Mutating a minibinder against a bacterial N-acetyltransferase domain

The starting design is a 63-residue minibinder that meets its target, a bacterial N-acetyltransferase domain-containing protein, with two helices and the loop between them.

Target: MHARTRRSQHLVRIRHITRDDPLYEQEVALRTAVLLTPIGYTFEDYLKLAPGREEQCEHFVAVIDHPSGERVVGTATLFISDDDNGEKIGKVQQVCVDPQRQGEGIGRKLMIAIEARGFGELALSSLYCHAQLEAMPFYGRLGWSSDDKVFLEAGIEHKKMFIAAPKPAETE

Starting design: MRTIEELREEVRRMARSLVGDLQNIFDAFPFESQEERAEAFKKFKKEFEALLRELDERERRER

Modelled complex:
């Protein structure tokens, strides 16, 4: 029951890391356990299927303090590319949260940090993801919009979810 | 009956779909969606491997 452990949400911090950070090993372990092992893949299998992608992404981890040191409890990656108009955009991928800590707002904190990075530091025009349908309410609560088109990836229904950079609606 | 090139293109499409889905994993609020996702991936993987075996057999026959 989470009601009596709400102070743990105050301890979660988001870190923007590179793959040489000591926390990266924990990021890989969490992604493997949550995203890959249930479907029979290792992280090495993932790297072979997506060559070059891991090196090109920006990595975000949610961490808590633990007696043994910082512990990764959530992940997300940001892949930067250009849209058809040459504007820089970002794709959010590999989002996962420790199953024992869901419902604590960790995913929201990761997404806020990615928006701050993408819009505030990188001047991206938009962010998007391909969300499984059951995940759409999460992105909707963050203010993301959905495309109308449902599509299949690996036999699973998805929609594109996206958010445009905040405009200074009135610069004056 | 599909040609060898049509089989290769379907293998490429399924591989890209699998990679895309592996890249698009999401923070989920019920663990049920994680289990349902795992079952869908297992079914897809089985179909993909069957297609790979069919392609290998056809290429061996035609060299």
């Amino acid at each position: 029951m989470h009601a009596r452990t709400r102070r743990s949400q105050h301890l979660v911090r988001i870190r923007h890391i590179t793959r040489d950070d000591p926390l990266y090993e924990q990021e890989v372990a969490l992604r493997t356990a949550v995203l890959l092992t249930p479907i029979g893949y290792t992280f090495e299998d993932y790297l072979k299927l997506a060559p070059g992608r891991e090196e090109q992404c920006e990595h975000f981890v949610a961490v808590i303090d633990h007696p043994s040191g910082e512990r990764v409890v959530g992940t997300a990656t940001l892949f930067i590319s250009d849209d058809d108009n040459g504007e820089k955009i970002g794709k959010v991928q590999q989002v996962c949260v420790d199953p024992q800590r869901q419902g604590e707002g960790i995913g929201r904190k990761l997404m806020i940090a990615i928006e701050a990075r993408g819009f505030g530091e990188l001047a991206l025009s938009s962010l998007y993801c391909h969300a499984q349908l059951e995940a759409m309410p999460f992105y909707g609560r963050l203010g993301w919009s959905s495309d109308d088109k449902v599509f299949l990836e690996a036999g699973i229904e998805h929609k594109k979810m996206f958010i445009a950079a905040p405009k200074p609606a009135e610069t004056e | 009956m599909r040609t060898i090139e049509e089989l290769r293109e379907e293998v490429r499409r399924m591989a890209r779909s699998l990679v895309g889905d592996l890249q698009n994993i999401f923070d989920a609020f019920p663990f049920e969606s994680q289990e349902e996702r795992a079952e869908a991936f297992k079914k897809f993987k089985k179909e993909f491997e069957a297609l790979l075996r069919e392609l290998d057999e056809r290429e061996r026959r035609e060299r």

In the binder's first helix, L22 rests on target Y46 and L49, D21 lies near the like charge of target E153, and N24 hydrogen-bonds to target K91, Q93 and E153. In the loop, I25, F26 and D27 touch target L35, A135 and V97, respectively. The second helix sets F41 and F44 against target A154.

Every structure and effect here comes from computation, with nothing measured. Each step mutates the best binder so far, called the parent.

Q: Is binding weaker or stronger with I25K?

A: Stronger, by prediction, so this variant becomes the parent. The loop lysine keeps isoleucine's contact with target L35 and adds a backbone-to-backbone hydrogen bond with target Q94. Binder F26 gains contact with target V95, while binder D21 loses both its close approach to target E153 and its hydrogen bond to target H158. The benefit may come from a better-seated loop more than from the new charge.

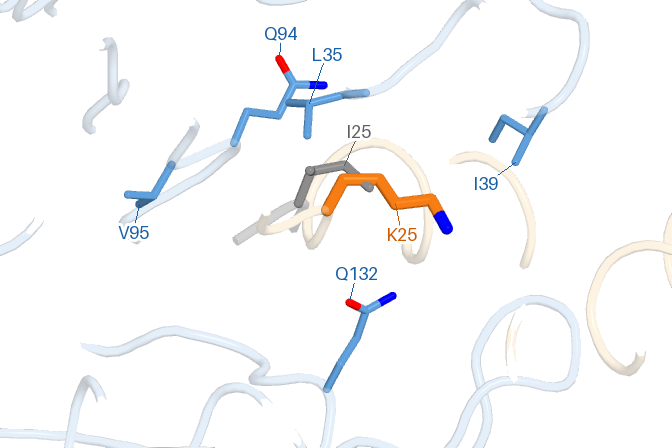
I25K near target L35 and Q94, with the old side chain gray, the new one orange and target residues blue. These views use one predicted model apiece and draw its polar contacts as dashes; the text follows the consensus of the predictions, so the two can differ.

Q: Is F26A any cause for concern?

A: Yes, binding is predicted to worsen greatly. In the parent's loop, F26 lies against target V95, A135, F138 and Y139. Alanine reaches only V95, which probably leaves this largely hydrophobic pocket underfilled.

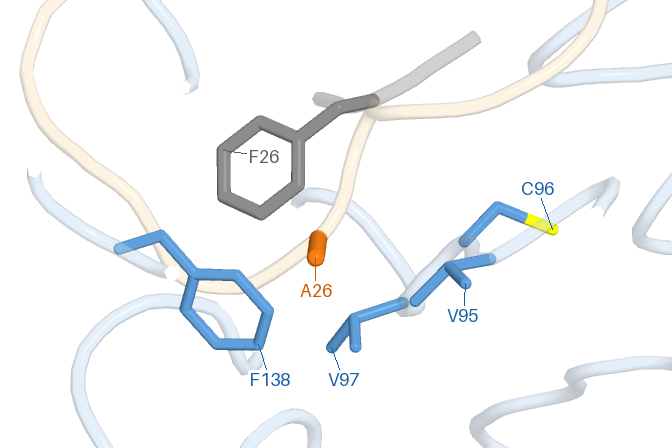
F26A near target V95 and F138, with the parent laid onto the new pose.

Q: Are D21V and F44Y likely to make the binder stickier?

A: No, it is expected to be less sticky. V21 still touches target E153 and A154 from the first helix, and Y44 still touches target A154 from the second. Binder K45 shifts its hydrogen bond from the backbone of target I39 to that of G40. These small changes do not explain the loss.

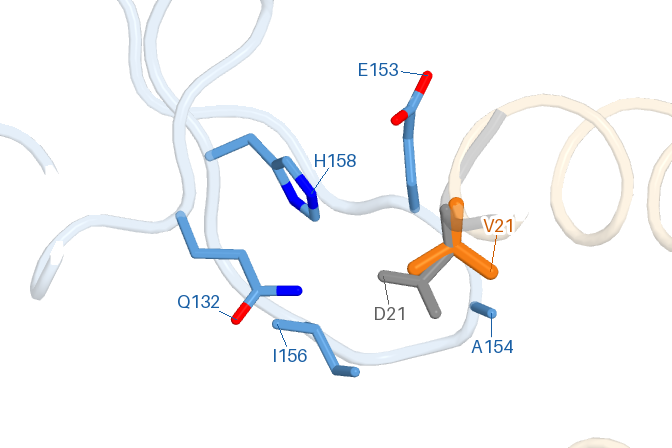
D21V beside target E153, A154 and I156.

Q: Do F26P and D27N leave binding intact?

A: No, predicted binding is badly impaired, and the variant has no reliable placement. Proline removes the aromatic ring at 26 and a backbone NH. In the parent, neighboring D27 touches target V34, pairs its backbone with target V95 and V97, and hydrogen-bonds to target Q102. Either mutation could upset this stretch of loop.

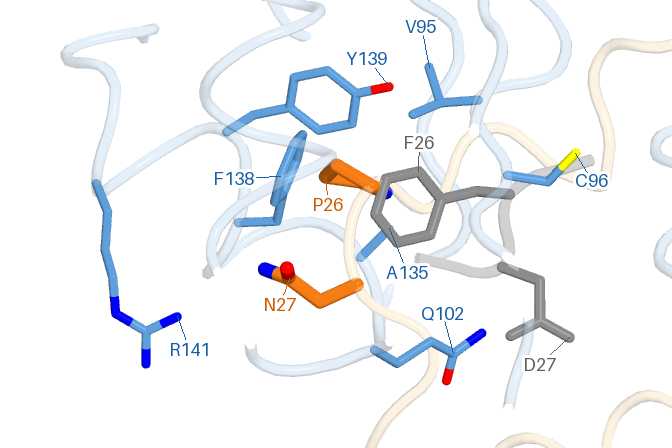
F26P and D27N overlaid on the parent's pose, near target V95, Q102 and F138.

Q: Do D27K and K45I make binding weaker or stronger?

A: Much weaker in the prediction, with no dependable bound arrangement. D27K reverses the charge beside target Q102. K45I, in the second helix, replaces a lysine that hydrogen-bonds to the backbone of target I39 and leans on target Y41. The two effects cannot be separated here.

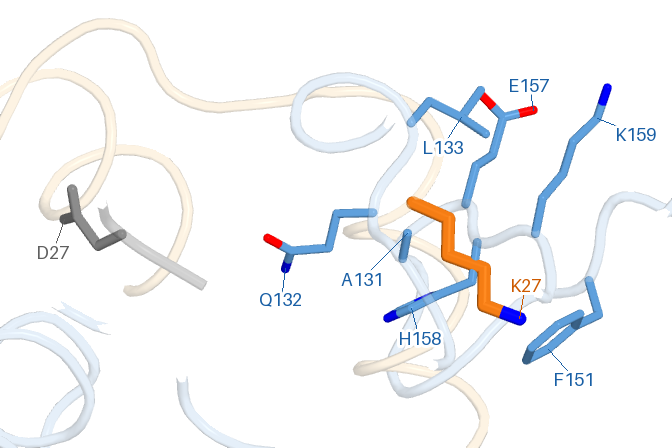
D27K overlaid on the parent's pose, with target Q132, E157 and H158.

Q: Should we worry about D27Y?

A: Yes, binding is predicted to fall sharply, and the binder's position becomes uncertain. This single mutation shows that position 27 matters by itself. A large, neutral ring may be unable to support the hydrogen bonds that aspartate makes around target V95, V97 and Q102.

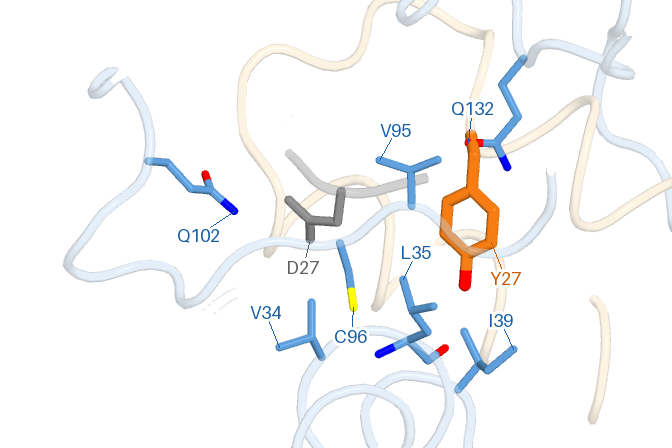
D27Y overlaid on the parent's pose, near target V34, V95 and Q102.

Q: Is the binder likely to be stickier with F26Y and F44S?

A: No, it is computed to be far less sticky and cannot be placed with confidence. Tyrosine adds a hydroxyl to the ring that sits among target V95, A135, F138 and Y139, while serine removes the ring covering target A154. Burying a polar group or losing that cover could each be costly.

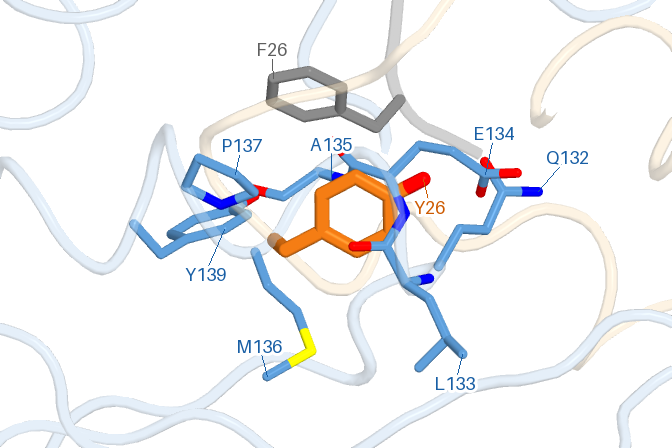
F26Y overlaid on the parent's pose, with target A135 and Y139.

Q: Does binding hold up with F41M and K45G?

A: No, modelled binding drops steeply, leaving no trustworthy pose. In the parent's second helix, F41 contacts target I39, Y41 and A154, and K45 also meets the first two. Methionine trades a flat ring for a flexible chain, and glycine removes a side chain and may loosen the helix.

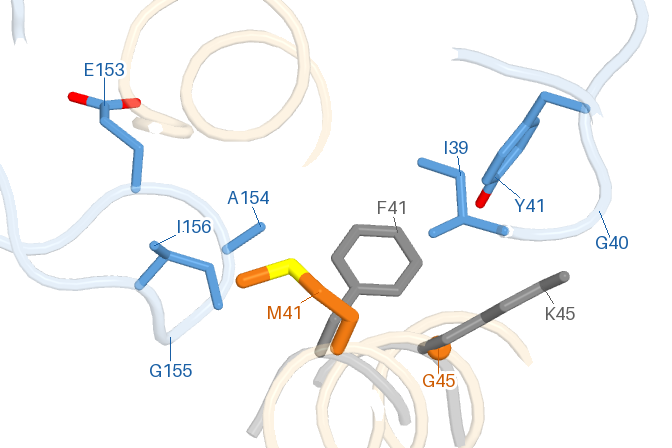
F41M and K45G overlaid on the parent's pose, near target I39, Y41 and A154.

Q: Weaker or stronger: the binder with Q23R and A28S?

A: Far weaker, as computed, and its placement is unclear. Q23, near the end of the first helix, lies against target Y46 and Q93 and pairs its backbone with target Q94. Loop residue A28 touches target V97. Arginine may be too bulky for its site, or serine too polar beside a valine.

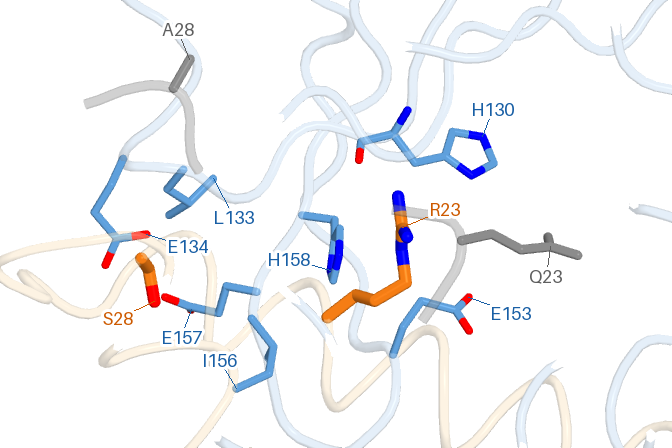
Q23R and A28S overlaid on the parent's pose, with target H130, E134 and E153.

Q: Is D27N alone any cause for concern?

A: Yes, predicted binding is much worse, with no settled pose. Asparagine nearly matches aspartate in size but replaces a charged oxygen with an NH2 group. The loop therefore seems to need the carboxylate itself, perhaps to accept a hydrogen bond from target Q102.

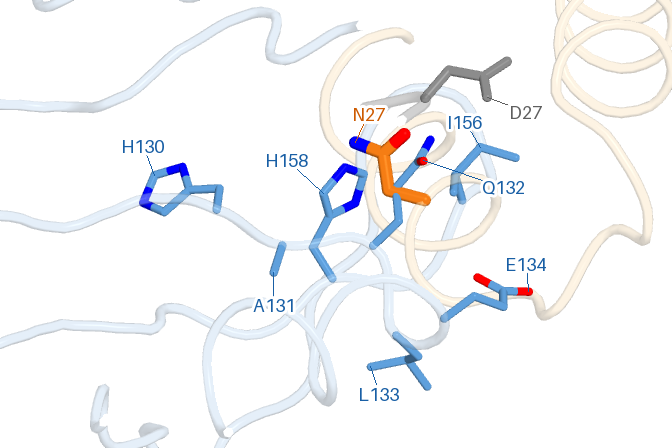
D27N overlaid on the parent's pose, with target H130, Q132 and E134.

Q: Is F44I likely to make the binder stickier?

A: No, it is predicted to be far less sticky, and no reliable complex emerges. Isoleucine is hydrophobic too, but it is shorter and branches next to the backbone. The surface at target A154 may need a broad ring, though that contact alone hardly explains so large a loss.

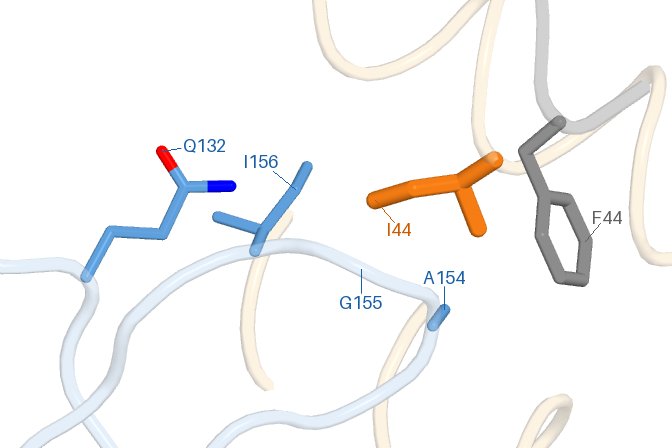
F44I near target A154, G155 and I156.

Q: Does K45E leave binding intact?

A: No, it severely impairs computed binding and leaves the pose in doubt. Lysine can donate a hydrogen bond to the backbone carbonyl of target I39 while its chain rests on target Y41. Glutamate cannot donate that bond, and its negative charge may sit poorly near carbonyl oxygens.

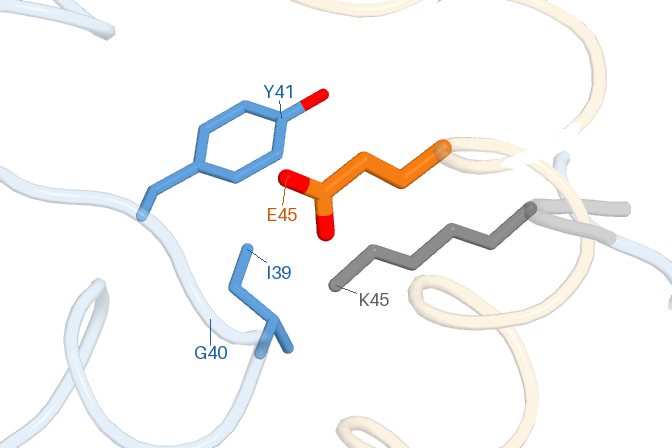
K45E beside target I39, G40 and Y41.

Q: Is binding weaker or stronger with F26W and A28P?

A: Weaker, by prediction. W26 keeps target V95, A135 and Y139 but loses target F138, which P28 now touches in place of alanine's contact with target V97. Between them, binder D27 loses a hydrogen bond to target Q102. The larger ring, the rigid proline or both may distort the loop.

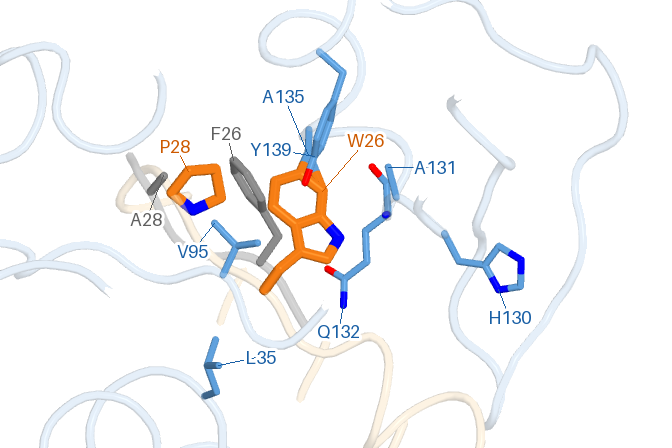
F26W and A28P with target V95, A135 and Y139.

Q: Should we worry about D21L and N24D?

A: No, they are predicted to enhance binding, and both first-helix mutations join the parent. L21 keeps aspartate's contacts with target E153 and A154 and also reaches target I156. D24 stays against target H130 and turns a hydrogen bond with target K91 into a salt bridge, despite lying near acidic target E153. In effect, a negative charge moves to where it has a positive partner, and a nonpolar side chain fills its old place. Either change may supply the gain.

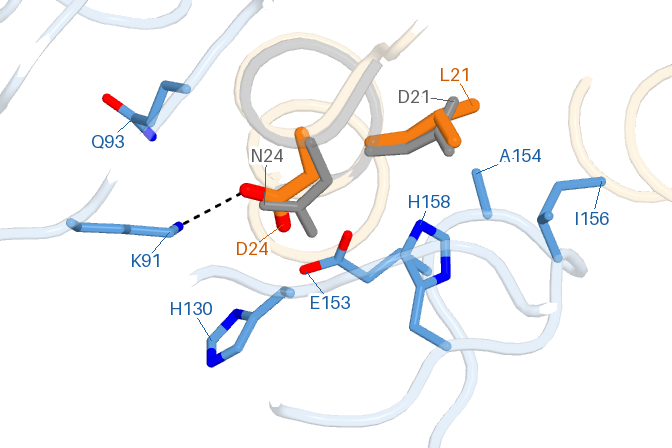
D21L and N24D among target K91, H130, E153 and I156.

Q: Are L18F and D24N likely to make the binder stickier?

A: No, it is expected to be much less sticky. In the first helix, F18 keeps target Y41 and adds target L49, while binder L22 loses target Y41. N24 hydrogen-bonds to target K91 and E153 but gives up the salt bridge. That lost charge pair is a plausible cause, although F18 may contribute.

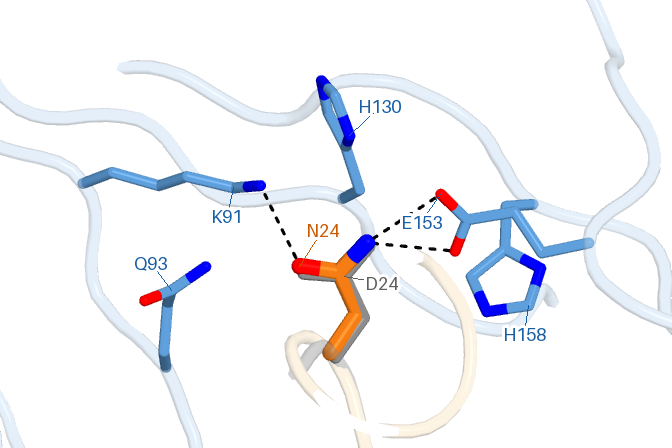
D24N near target K91, H130 and E153.

Q: Does binding hold up with D24E and P30I?

A: No, predicted binding suffers greatly. E24 keeps the charge but makes no consistent target contact, losing target K91 and H130. In the loop, I30 only grazes target Q102, where proline rests against it. Side-chain length may matter at 24, but this pair does not isolate it.

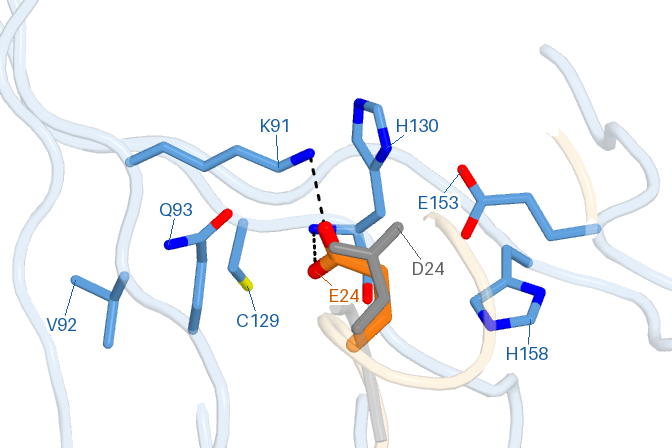
D24E with target K91, Q93 and H130.

Q: Weaker or stronger: the binder with L18I and F31L?

A: Neither, as predicted binding is about the same, so the parent stays. Where leucine sits against target Y41, I18 just brushes target Y41 and A154. In the loop, L31 keeps phenylalanine's contact with target E134. Both positions seem to allow some variation among hydrophobic side chains.

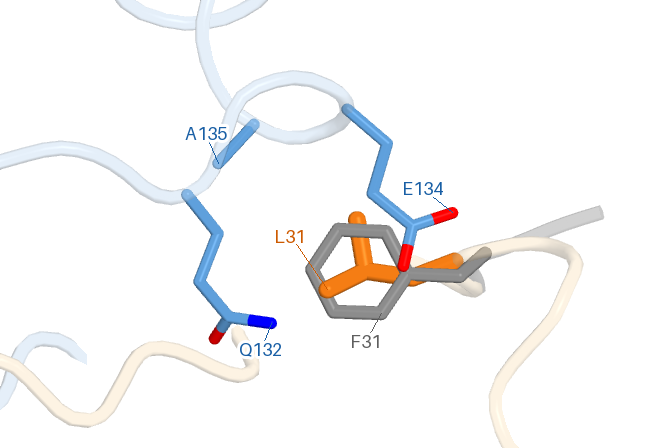
F31L beside target Q132, E134 and A135.

Q: Are A28V and R37L any cause for concern?

A: No, binding is predicted to improve, and both are carried forward. V28 keeps target V95 and V97 and reaches target F138, plausibly filling more of that hydrophobic patch. In the second helix, L37 stays on target I156 but gives up arginine's salt bridge with target E134, which now hydrogen-bonds to the backbone of binder E32 and S33. Neither mutation can be credited alone.

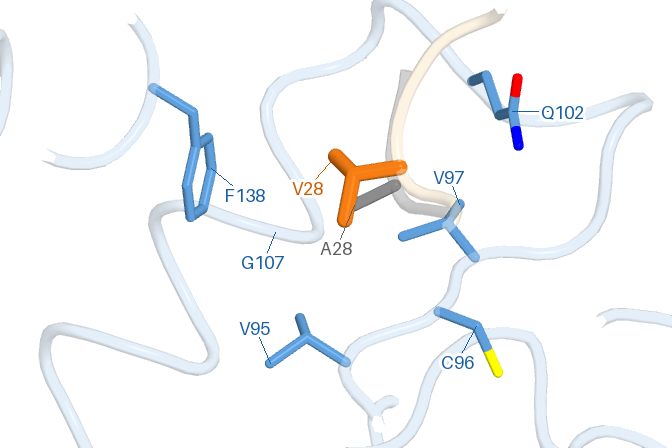
A28V among target V95, V97 and F138.

Q: Is F26E likely to make the binder stickier?

A: No, it is modelled as far less sticky, with no convincing bound position. Glutamate replaces the ring held by target V95, A135, F138 and Y139. Burying a charge among these uncharged residues is probably expensive.

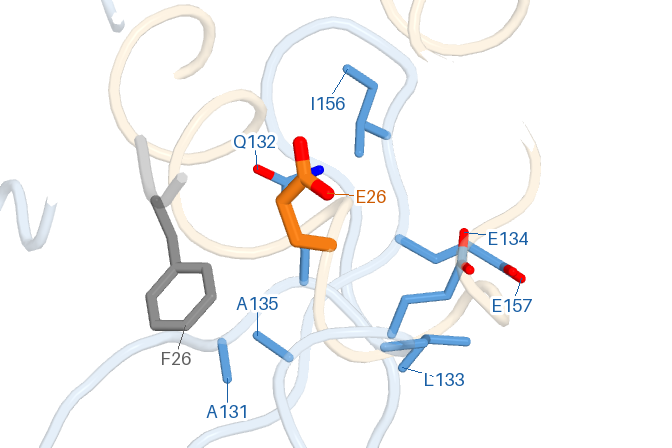
F26E overlaid on the parent's pose, with target Q132, E134 and A135.

The best design carries D21L, N24D, I25K, A28V and R37L. It is predicted to bind far better than the start, through a confidently modelled interface.

Final design: MRTIEELREEVRRMARSLVGLLQDKFDVFPFESQEELAEAFKKFKKEFEALLRELDERERRER

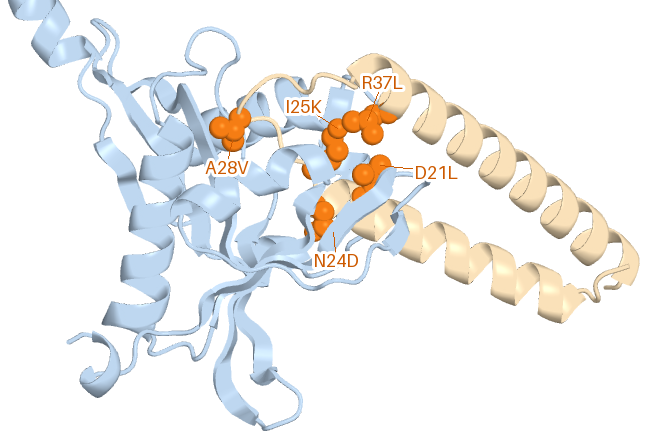
The final complex, with the target pale blue, the binder pale orange and the side chains that differ from the start as orange spheres.

The predictions favor a binder whose backbone pairs with target Q94, V95 and V97 through positions 23, 25 and 27, with lysine preferred over isoleucine at 25. The loop does best with phenylalanine at 26, in the pocket of target V95, A135, F138 and Y139, and aspartate at 27, facing target Q102. On the evidence of paired mutations, they also favor aspartate at 24 beside target K91, valine at 28 against target F138, and leucines at 21 and 37 on target I156. In the second helix, they favor keeping the phenylalanines at 41 and 44 over target A154, with the clearer evidence for 44.

The changes to avoid, by prediction, are a small or acidic residue at 26, loss of the carboxylate at 27 and isoleucine at 44. Glutamate at 45 also fares badly, although K45 is not among the final contacts. Binder positions 18 and 31 appear more forgiving, but at 27 and 44 even a chemically similar replacement carries a large predicted cost.